Variants of a nanobody against a Bacilli nuclease domain

The starting design was a 115-residue nanobody that sat with all three CDR loops against a patch of helices and strands on a Phage-Barnase-EndoU-ColicinE5/D-RelE like nuclease 3 domain-containing protein from Bacilli.

Target: MELVIKIIGSISEDIKRKLGIKTDINNIIMSDGFIKHLEKRNHQNMYKYLDNVSDIIKNPDYIGVNPREKSASLEYVKLYEDNVLLGIKIDIKKDYFYIAIMHEISNLKLSQRIKNKRLIKFDKK

Starting nanobody: QLQLVESGGGLVQAGGSMRLSCAASRNIIFYSMGWHRQAPGKQRELVAKIIAELPTYADSVKGRFTISRDNTKNTVYLQMNSLKVEDTAVYYCAAVDFFTQETYWGQGTQVTVSS

Here is the predicted structure of the unmutated complex.
């Protein structure tokens, strides 16, 4: 079964500057394999937010860098009824960013990541 | 441009069953798919929606209708059981692009439930 991918948005230059990301790559993609991955990781509760992913990319409430990886491994958080975290990674060889992780983040964990500056508030002006 | 074509409608007796199909002109993996209906003199209403493998239903059809999808055939189904006269309507297939939120509609198929 061939992989289907779609460009779903881009990383803004403002976000790149705020997070210290050095790349000309802009496009973010999602693959059909990612939807199946949500089921295997028991993140099926995120299915109801799949049609919100563009909103999260355009209007995140918080942004940051995953400290376990280099600067091109990003976290976007949007506060809905559930707090939704997107993990976004770069593939330099394929010239895009991609959605790697989508899961709920608890209010406690979100507060801890804000306190330690792992996540910062993003206010799109 | 995504095109949607419904089929399977017709005349059925109350208590009966009917299956609607909606064929899409291309891959539907990144679309929220759904069925709406419009009865004479009423506004179009959502009947069932499916996002990935997660179905949701209007209260009036829960337990009687089942939405499903087959992404390998680019097709969405609505299995309607225990049909009532009030289910009489034109049924429309809808697709909503996950990312642009653009909505595509089929032309509709008539379902008539006789007592």
């Amino acid at each position: 079964m061939e992989l289907v991918i779609k460009i779903i948005g881009s990383i803004s230059e403002d976000i790149k500057r705020k997070l210290g990301i050095k790349t000309d790559i802009n496009n973010i993609i999602m693959s059909d394999g990612f939807i199946k991955h949500l089921e295997k990781r028991n993140h099926q509760n995120m299915y109801k937010y799949l049609d919100n992913v563009s909103d999260i990319i355009k209007n995140p409430d918080y942004i940051g860098v995953n400290p376990r990886e280099k600067s091109a491994s990003l976290e976007y958080v949007k506060l809905y009824e559930d707090n939704v975290l997107l993990g976004i990674k770069i593939d330099i060889k394929k010239d895009y960013f991609y959605i790697a992780i989508m899961h709920e983040i608890s209010n406690l964990k979100l507060s801890q990541r804000i306190k330690n500056k792992r996540l910062i508030k993003f206010d799109k002006k | 441009q995504l095109q949607l074509v419904e089929s399977g409608g017709g005349l059925v007796q109350a208590g009966g069953s009917m299956r609607l199909s909606c064929a899409a002109s291309r891959n539907i993996i990144f679309y929220s798919m759904g069925w709406h209906r419009q009865a004479p003199g009423k506004q179009r209403e959502l009947v069932a929606k499916i996002i990935a493998e997660l179905p949701t239903y209007a209260d009036s059809v829960k337990g009687r209708f089942t939405i499903s999808r087959d992404n390998t055939k680019n097709t969405v189904y609505l299995q309607m059981n225990s049909l009532k006269v009030e289910d009489t309507a034109v049924y429309y297939c809808a697709a909503v692009d996950f990312f642009t939120q653009e909505t595509y509609w089929g032309q509709g198929t008539q379902v008539t439930v006789s007592s």

In CDR1, F30 lay across target V4, I5, K6, M30, S31, D32 and I35, with I29 alongside. CDR2 leaned on target Y47 and K48, while CDR3 reached from the target strand carrying K6 and I8 to the helical stretch around D51. Numbering is sequential along each chain and follows no antibody scheme. All structures and binding effects were computed, not measured.

1. F30Y, A52V and F99P changed the central CDR1 ring, an alanine against target Y47, and a CDR3 ring against target K6, I8 and M30. Predicted affinity was lower, so the start remained the parent. The variant could not be placed reliably, leaving the cause open.

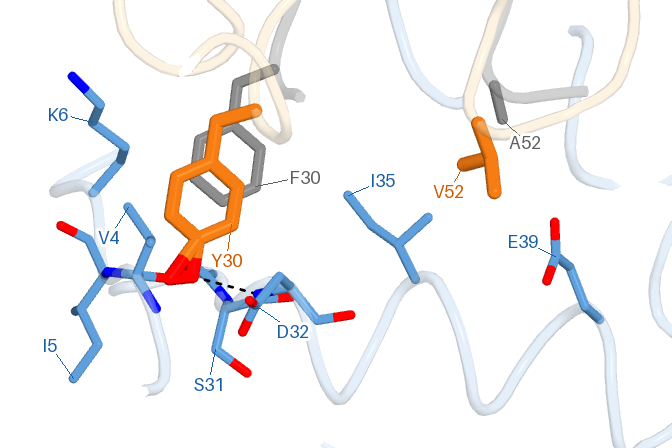
F30Y and A52V near target K6, M30, I35 and E39, with old side chains gray, new ones orange and target residues blue. Only one of the repeated predictions is pictured each time, with dashes for its possible hydrogen bonds; the discussion ignores those that don't recur across predictions.

2. E53R replaced a glutamate that grazed target Y47, and D97E lengthened the acid paired with target K6. The pair was predicted to be harmless but no improvement, and was not kept. R53 formed a salt bridge with target E39 and E97 preserved the one with K6, but binder F98 and F99 lost contacts, perhaps cancelling any gain.

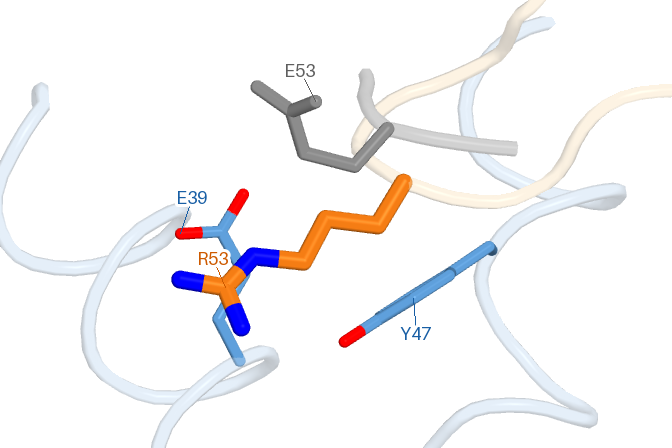
E53R beside target E39 and Y47.

3. F98L exchanged the CDR3 ring resting on target L50 and D51 for a branched aliphatic side chain. Predicted affinity was far higher, and this became the parent. Leucine touched the same residues, so the contacts did not explain the gain.

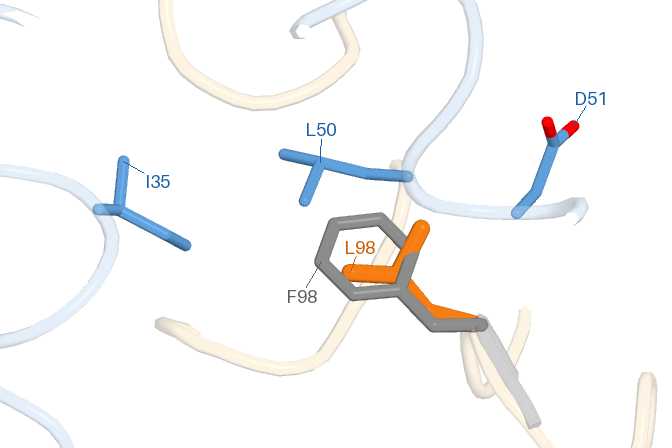
F98L among target I35, L50 and D51.

4. F30Y added a hydroxyl to the ring on target K6 and M30, while I51V and L98D altered residues touching target L50. The set was computed to be strongly unfavorable. No dependable complex emerged, though an aspartate at 98 might be repelled by target D51.

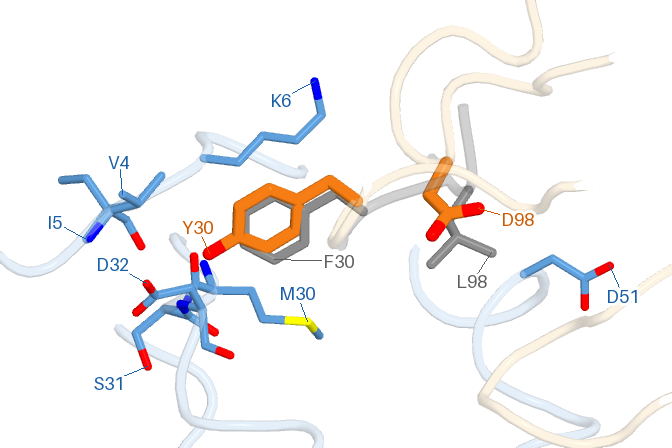
F30Y and L98D laid onto the parent's pose, near target K6, M30, D32 and D51.

5. L98F restored the ring against target L50 and D51, while E53R and Q101G changed residues that only brushed target Y47 and D51, respectively. By the score, the variant was far inferior. Its placement was uncertain, but undoing trial 3 plausibly contributed.

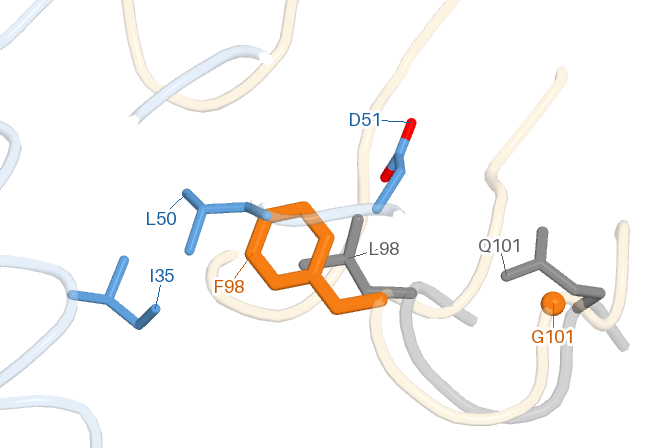
L98F and Q101G near target I35, L50 and D51.

6. E53D shortened the acid near target Y47, while L54Q and L98D replaced leucines lying on target Y47 and K48 and on target L50 and D51. This was predicted to be very harmful. There was no trustworthy structure to inspect, although the loss of hydrophobic surface was a reasonable suspect.

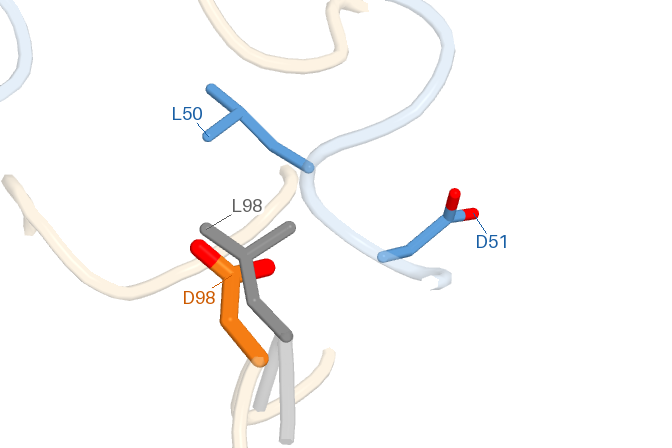
L98D superimposed on the parent's pose, beside target L50 and D51.

7. V96F enlarged a CDR3 residue that had no steady contact with the target. Predicted affinity was much lower. The model found no convincing binding mode, possibly because the ring lacked room in this version of the loop.

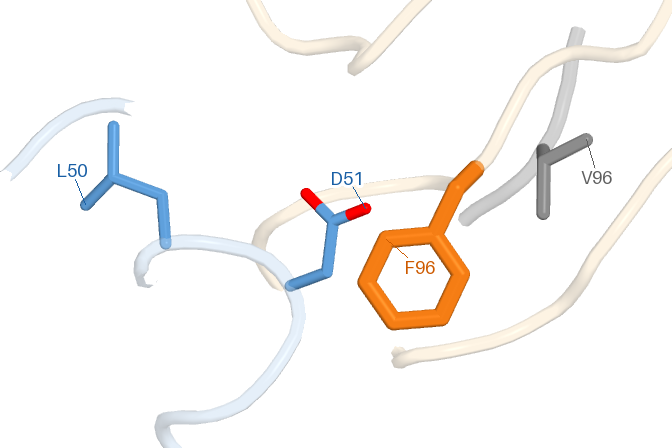
V96F near target L50 and D51.

8. V96F was paired with F99A, which removed the ring lying on target K6, I8, M30 and V53. Together they were computed to be favorable, giving a new parent. F96 met target D51, which also gained a hydrogen bond from binder S32 and a salt bridge from binder K49, and A99 kept the backbone hydrogen bond to target S54. Given trial 7, shrinking residue 99 probably let the loop accommodate F96.

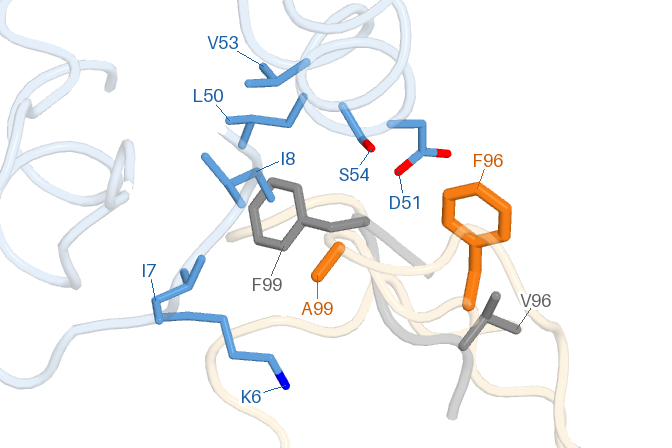
F99A and V96F with target K6, I8, D51 and S54.

9. I29W and A99M added bulk at residues touching target V4 and D32, and target K6 and I8, respectively. The variant was far inferior by the score. Crowding was possible at either site, but the modelled complex was too uncertain to tell.

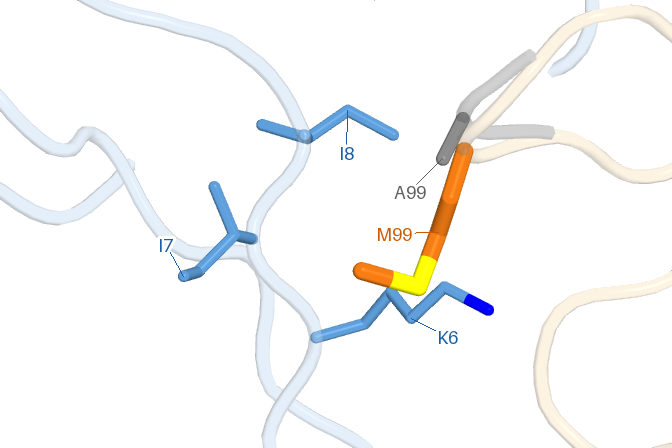
A99M laid onto the parent's pose, beside target K6, I7 and I8.

10. I29Y and I51Y replaced isoleucines against target V4 and D32 and against target K48, L50 and D51, while A99S added a hydroxyl near target I8. Predicted affinity came out far lower. Without a reliable pose, a poor fit of the tyrosines remained only a guess.

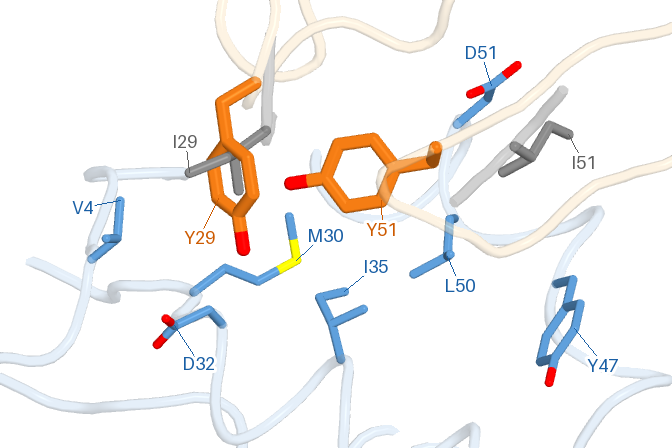
I51Y and I29Y with target V4, D32, Y47, L50 and D51.

11. F96I swapped the ring on target D51 for a beta-branched side chain. This single mutation was predicted to be very harmful. I96 made no lasting target contact, and binder Q101 came away from target S54. Hydrophobicity alone was apparently insufficient here, and reach or shape probably mattered.

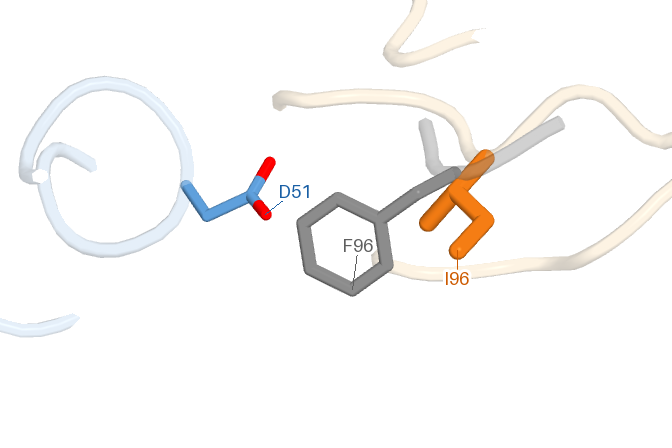
F96I beside target D51.

12. A99E put an acid where alanine touched target K6 and I8, and Q101H replaced the glutamine hydrogen-bonded to the backbone of target D51. The pair was computed to be highly unfavorable. No credible pose supported the salt bridge to target K6 that one might have expected.

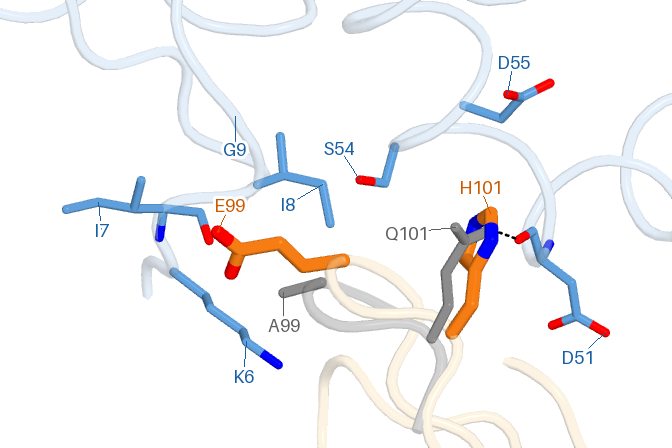
A99E and Q101H near target K6, I8, D51 and S54.

13. E53L removed an acid close to target E39, while F96R and L98W replaced residues resting on target D51. Predicted affinity was essentially unchanged, and the parent stayed. W98 spread over target M30, I35, L50 and D51, and L53 met target Y47. However, R96 hardly reached target D51 and binder K49 lost its salt bridge there, so gains and losses may have balanced.

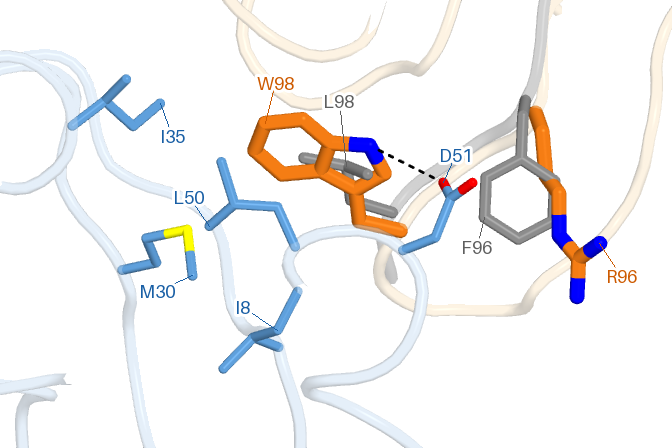
L98W and F96R with target M30, I35, L50 and D51.

14. F30S removed the ring spanning the target strands at K6 and M30, and Q101K replaced the amide bonded to the backbone of target D51. By the score, this was far inferior to the parent. The binding mode was unresolved, but serine could hardly have covered the same surface as phenylalanine.

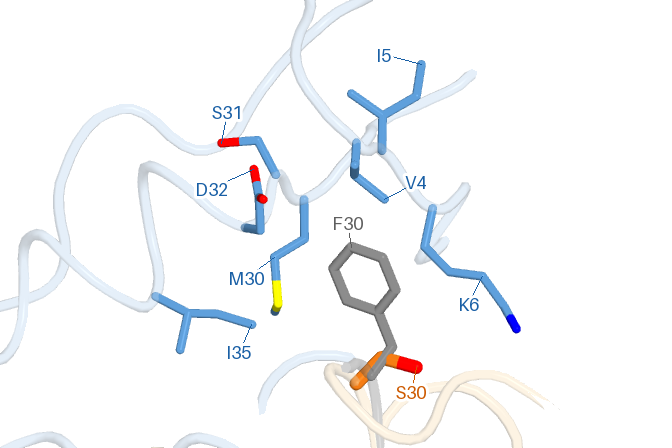
F30S overlaid on the parent's pose, with target V4, K6, M30 and I35.

15. A99F returned a ring to the position beside target K6 and I8, and Q101G deleted the side chain touching target D51 and S54. The combination was predicted to be severely harmful. As in trial 7, phenylalanines at both 96 and 99 came with an unreliable pose, which was consistent with crowding, although the glycine may also have contributed.

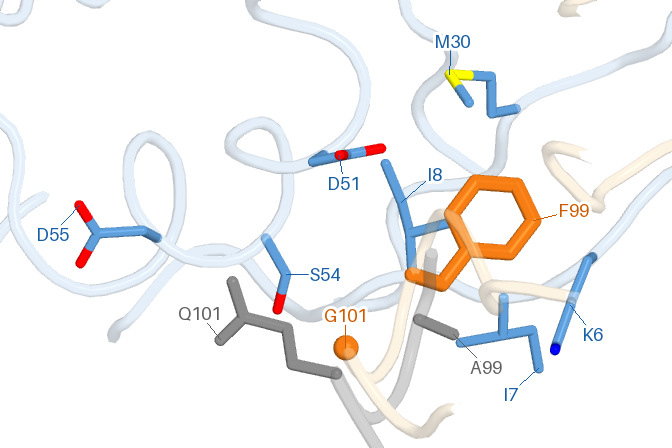
A99F and Q101G near target K6, I8, M30, D51 and S54.

16. L98N turned the leucine on target D51 into an amide of similar size. Predicted affinity was much lower. N98 hydrogen-bonded to target K6, L50 and S54, but binder A99 and Q101 lost their bonds to target S54 and D51. The new bonds probably did not repay those losses and the cost of stripping water from an amide.

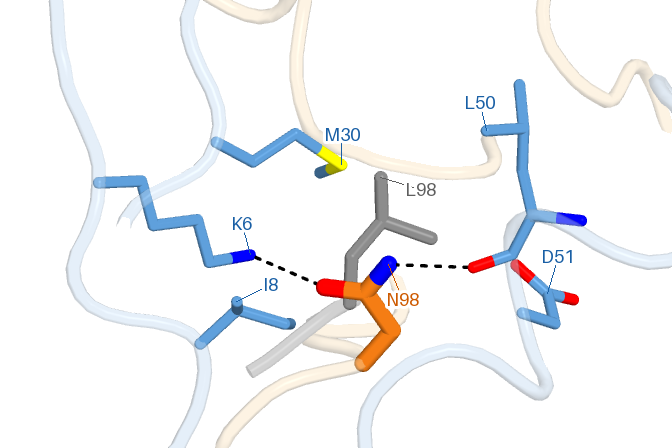
L98N among target K6, I8, L50 and D51.

17. F30V shrank the ring on target M30 and its neighbors, A52V enlarged the residue on target Y47, and D97K reversed a charge just touching target K6. The set was computed to be very unfavorable. No firm pose was obtained, though lost packing and repulsion between the lysines were both plausible causes.

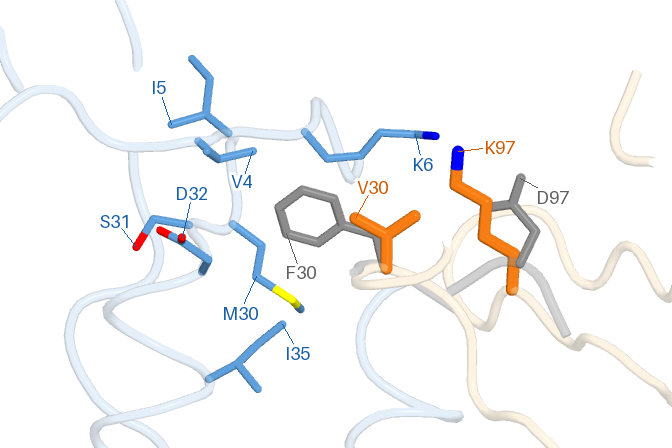
F30V and D97K laid onto the parent's pose, near target V4, K6, M30 and I35.

18. F30L replaced the ring covering target V4, K6, M30 and I35, and L98K put a positive charge where leucine met target D51. The result was far inferior by the score. The complex was poorly defined, and any attraction to target D51 apparently failed to make up for the side chains removed.

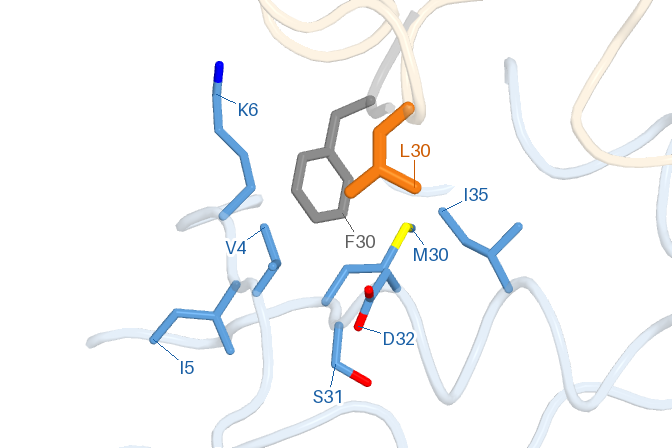
F30L superimposed on the parent's pose, with target V4, K6, M30 and I35.

19. L54F and L98W enlarged the leucines on target Y47 and D51, respectively, and D97E lengthened the acid that grazed target K6. The set was predicted to be helpful and was kept. F54 touched target E39 and Y47, and E97 formed a salt bridge with target K6. W98 covered target M30, I35 and L50, hydrogen-bonded to D51, and took over the backbone bond to S54 from binder A99. Unlike in trial 13, binder F96 and the K49 salt bridge remained, which may have let the extra packing pay off, though no single mutation could be credited.

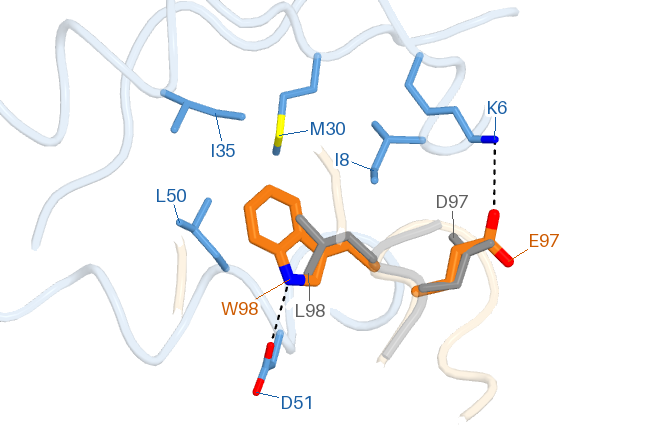
L98W and D97E with target K6, M30, I35, L50 and D51.

The best design was that of trial 19, which differed from the start by L54F, V96F, D97E, F98W and F99A. Its predicted affinity was far higher than the start's, and its interface was modelled with confidence.

Final nanobody: QLQLVESGGGLVQAGGSMRLSCAASRNIIFYSMGWHRQAPGKQRELVAKIIAEFPTYADSVKGRFTISRDNTKNTVYLQMNSLKVEDTAVYYCAAFEWATQETYWGQGTQVTVSS

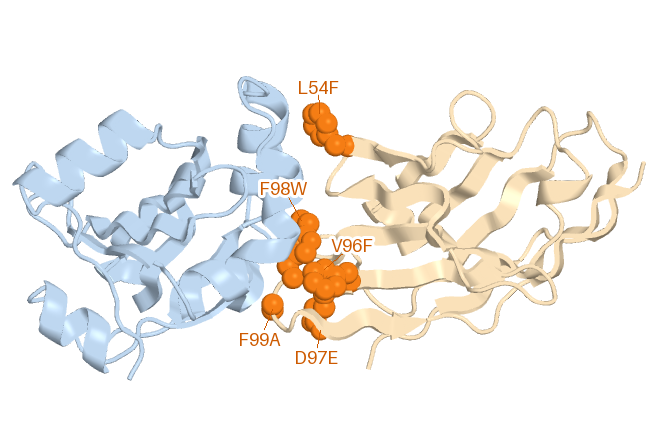
The whole final complex, with the target pale blue, the binder pale orange and side chains that differ from the start as orange spheres.

The predictions favored a binder that covered target M30 and I35 with nonpolar surface and surrounded target D51 with partners. In the best design, binder F30 and W98 provided that cover, with leucine also serving well at 98. Target D51 received packing from binder F96, a salt bridge from K49, and hydrogen bonds from S32, W98 and Q101. To either side, an acid at binder 97 paired with target K6, and an aromatic ring at binder 54 lay on target E39 and Y47.

The predictions argued most directly against asparagine at binder 98, isoleucine in place of F96, and phenylalanines at both 96 and 99, since the ring at 96 helped only alongside alanine at 99. Every variant that replaced binder F30 or Q101, put a charge at 98, or enlarged I29 or A99 also fared worse, but those mutations always came with others, so they were grounds for caution rather than firm rules.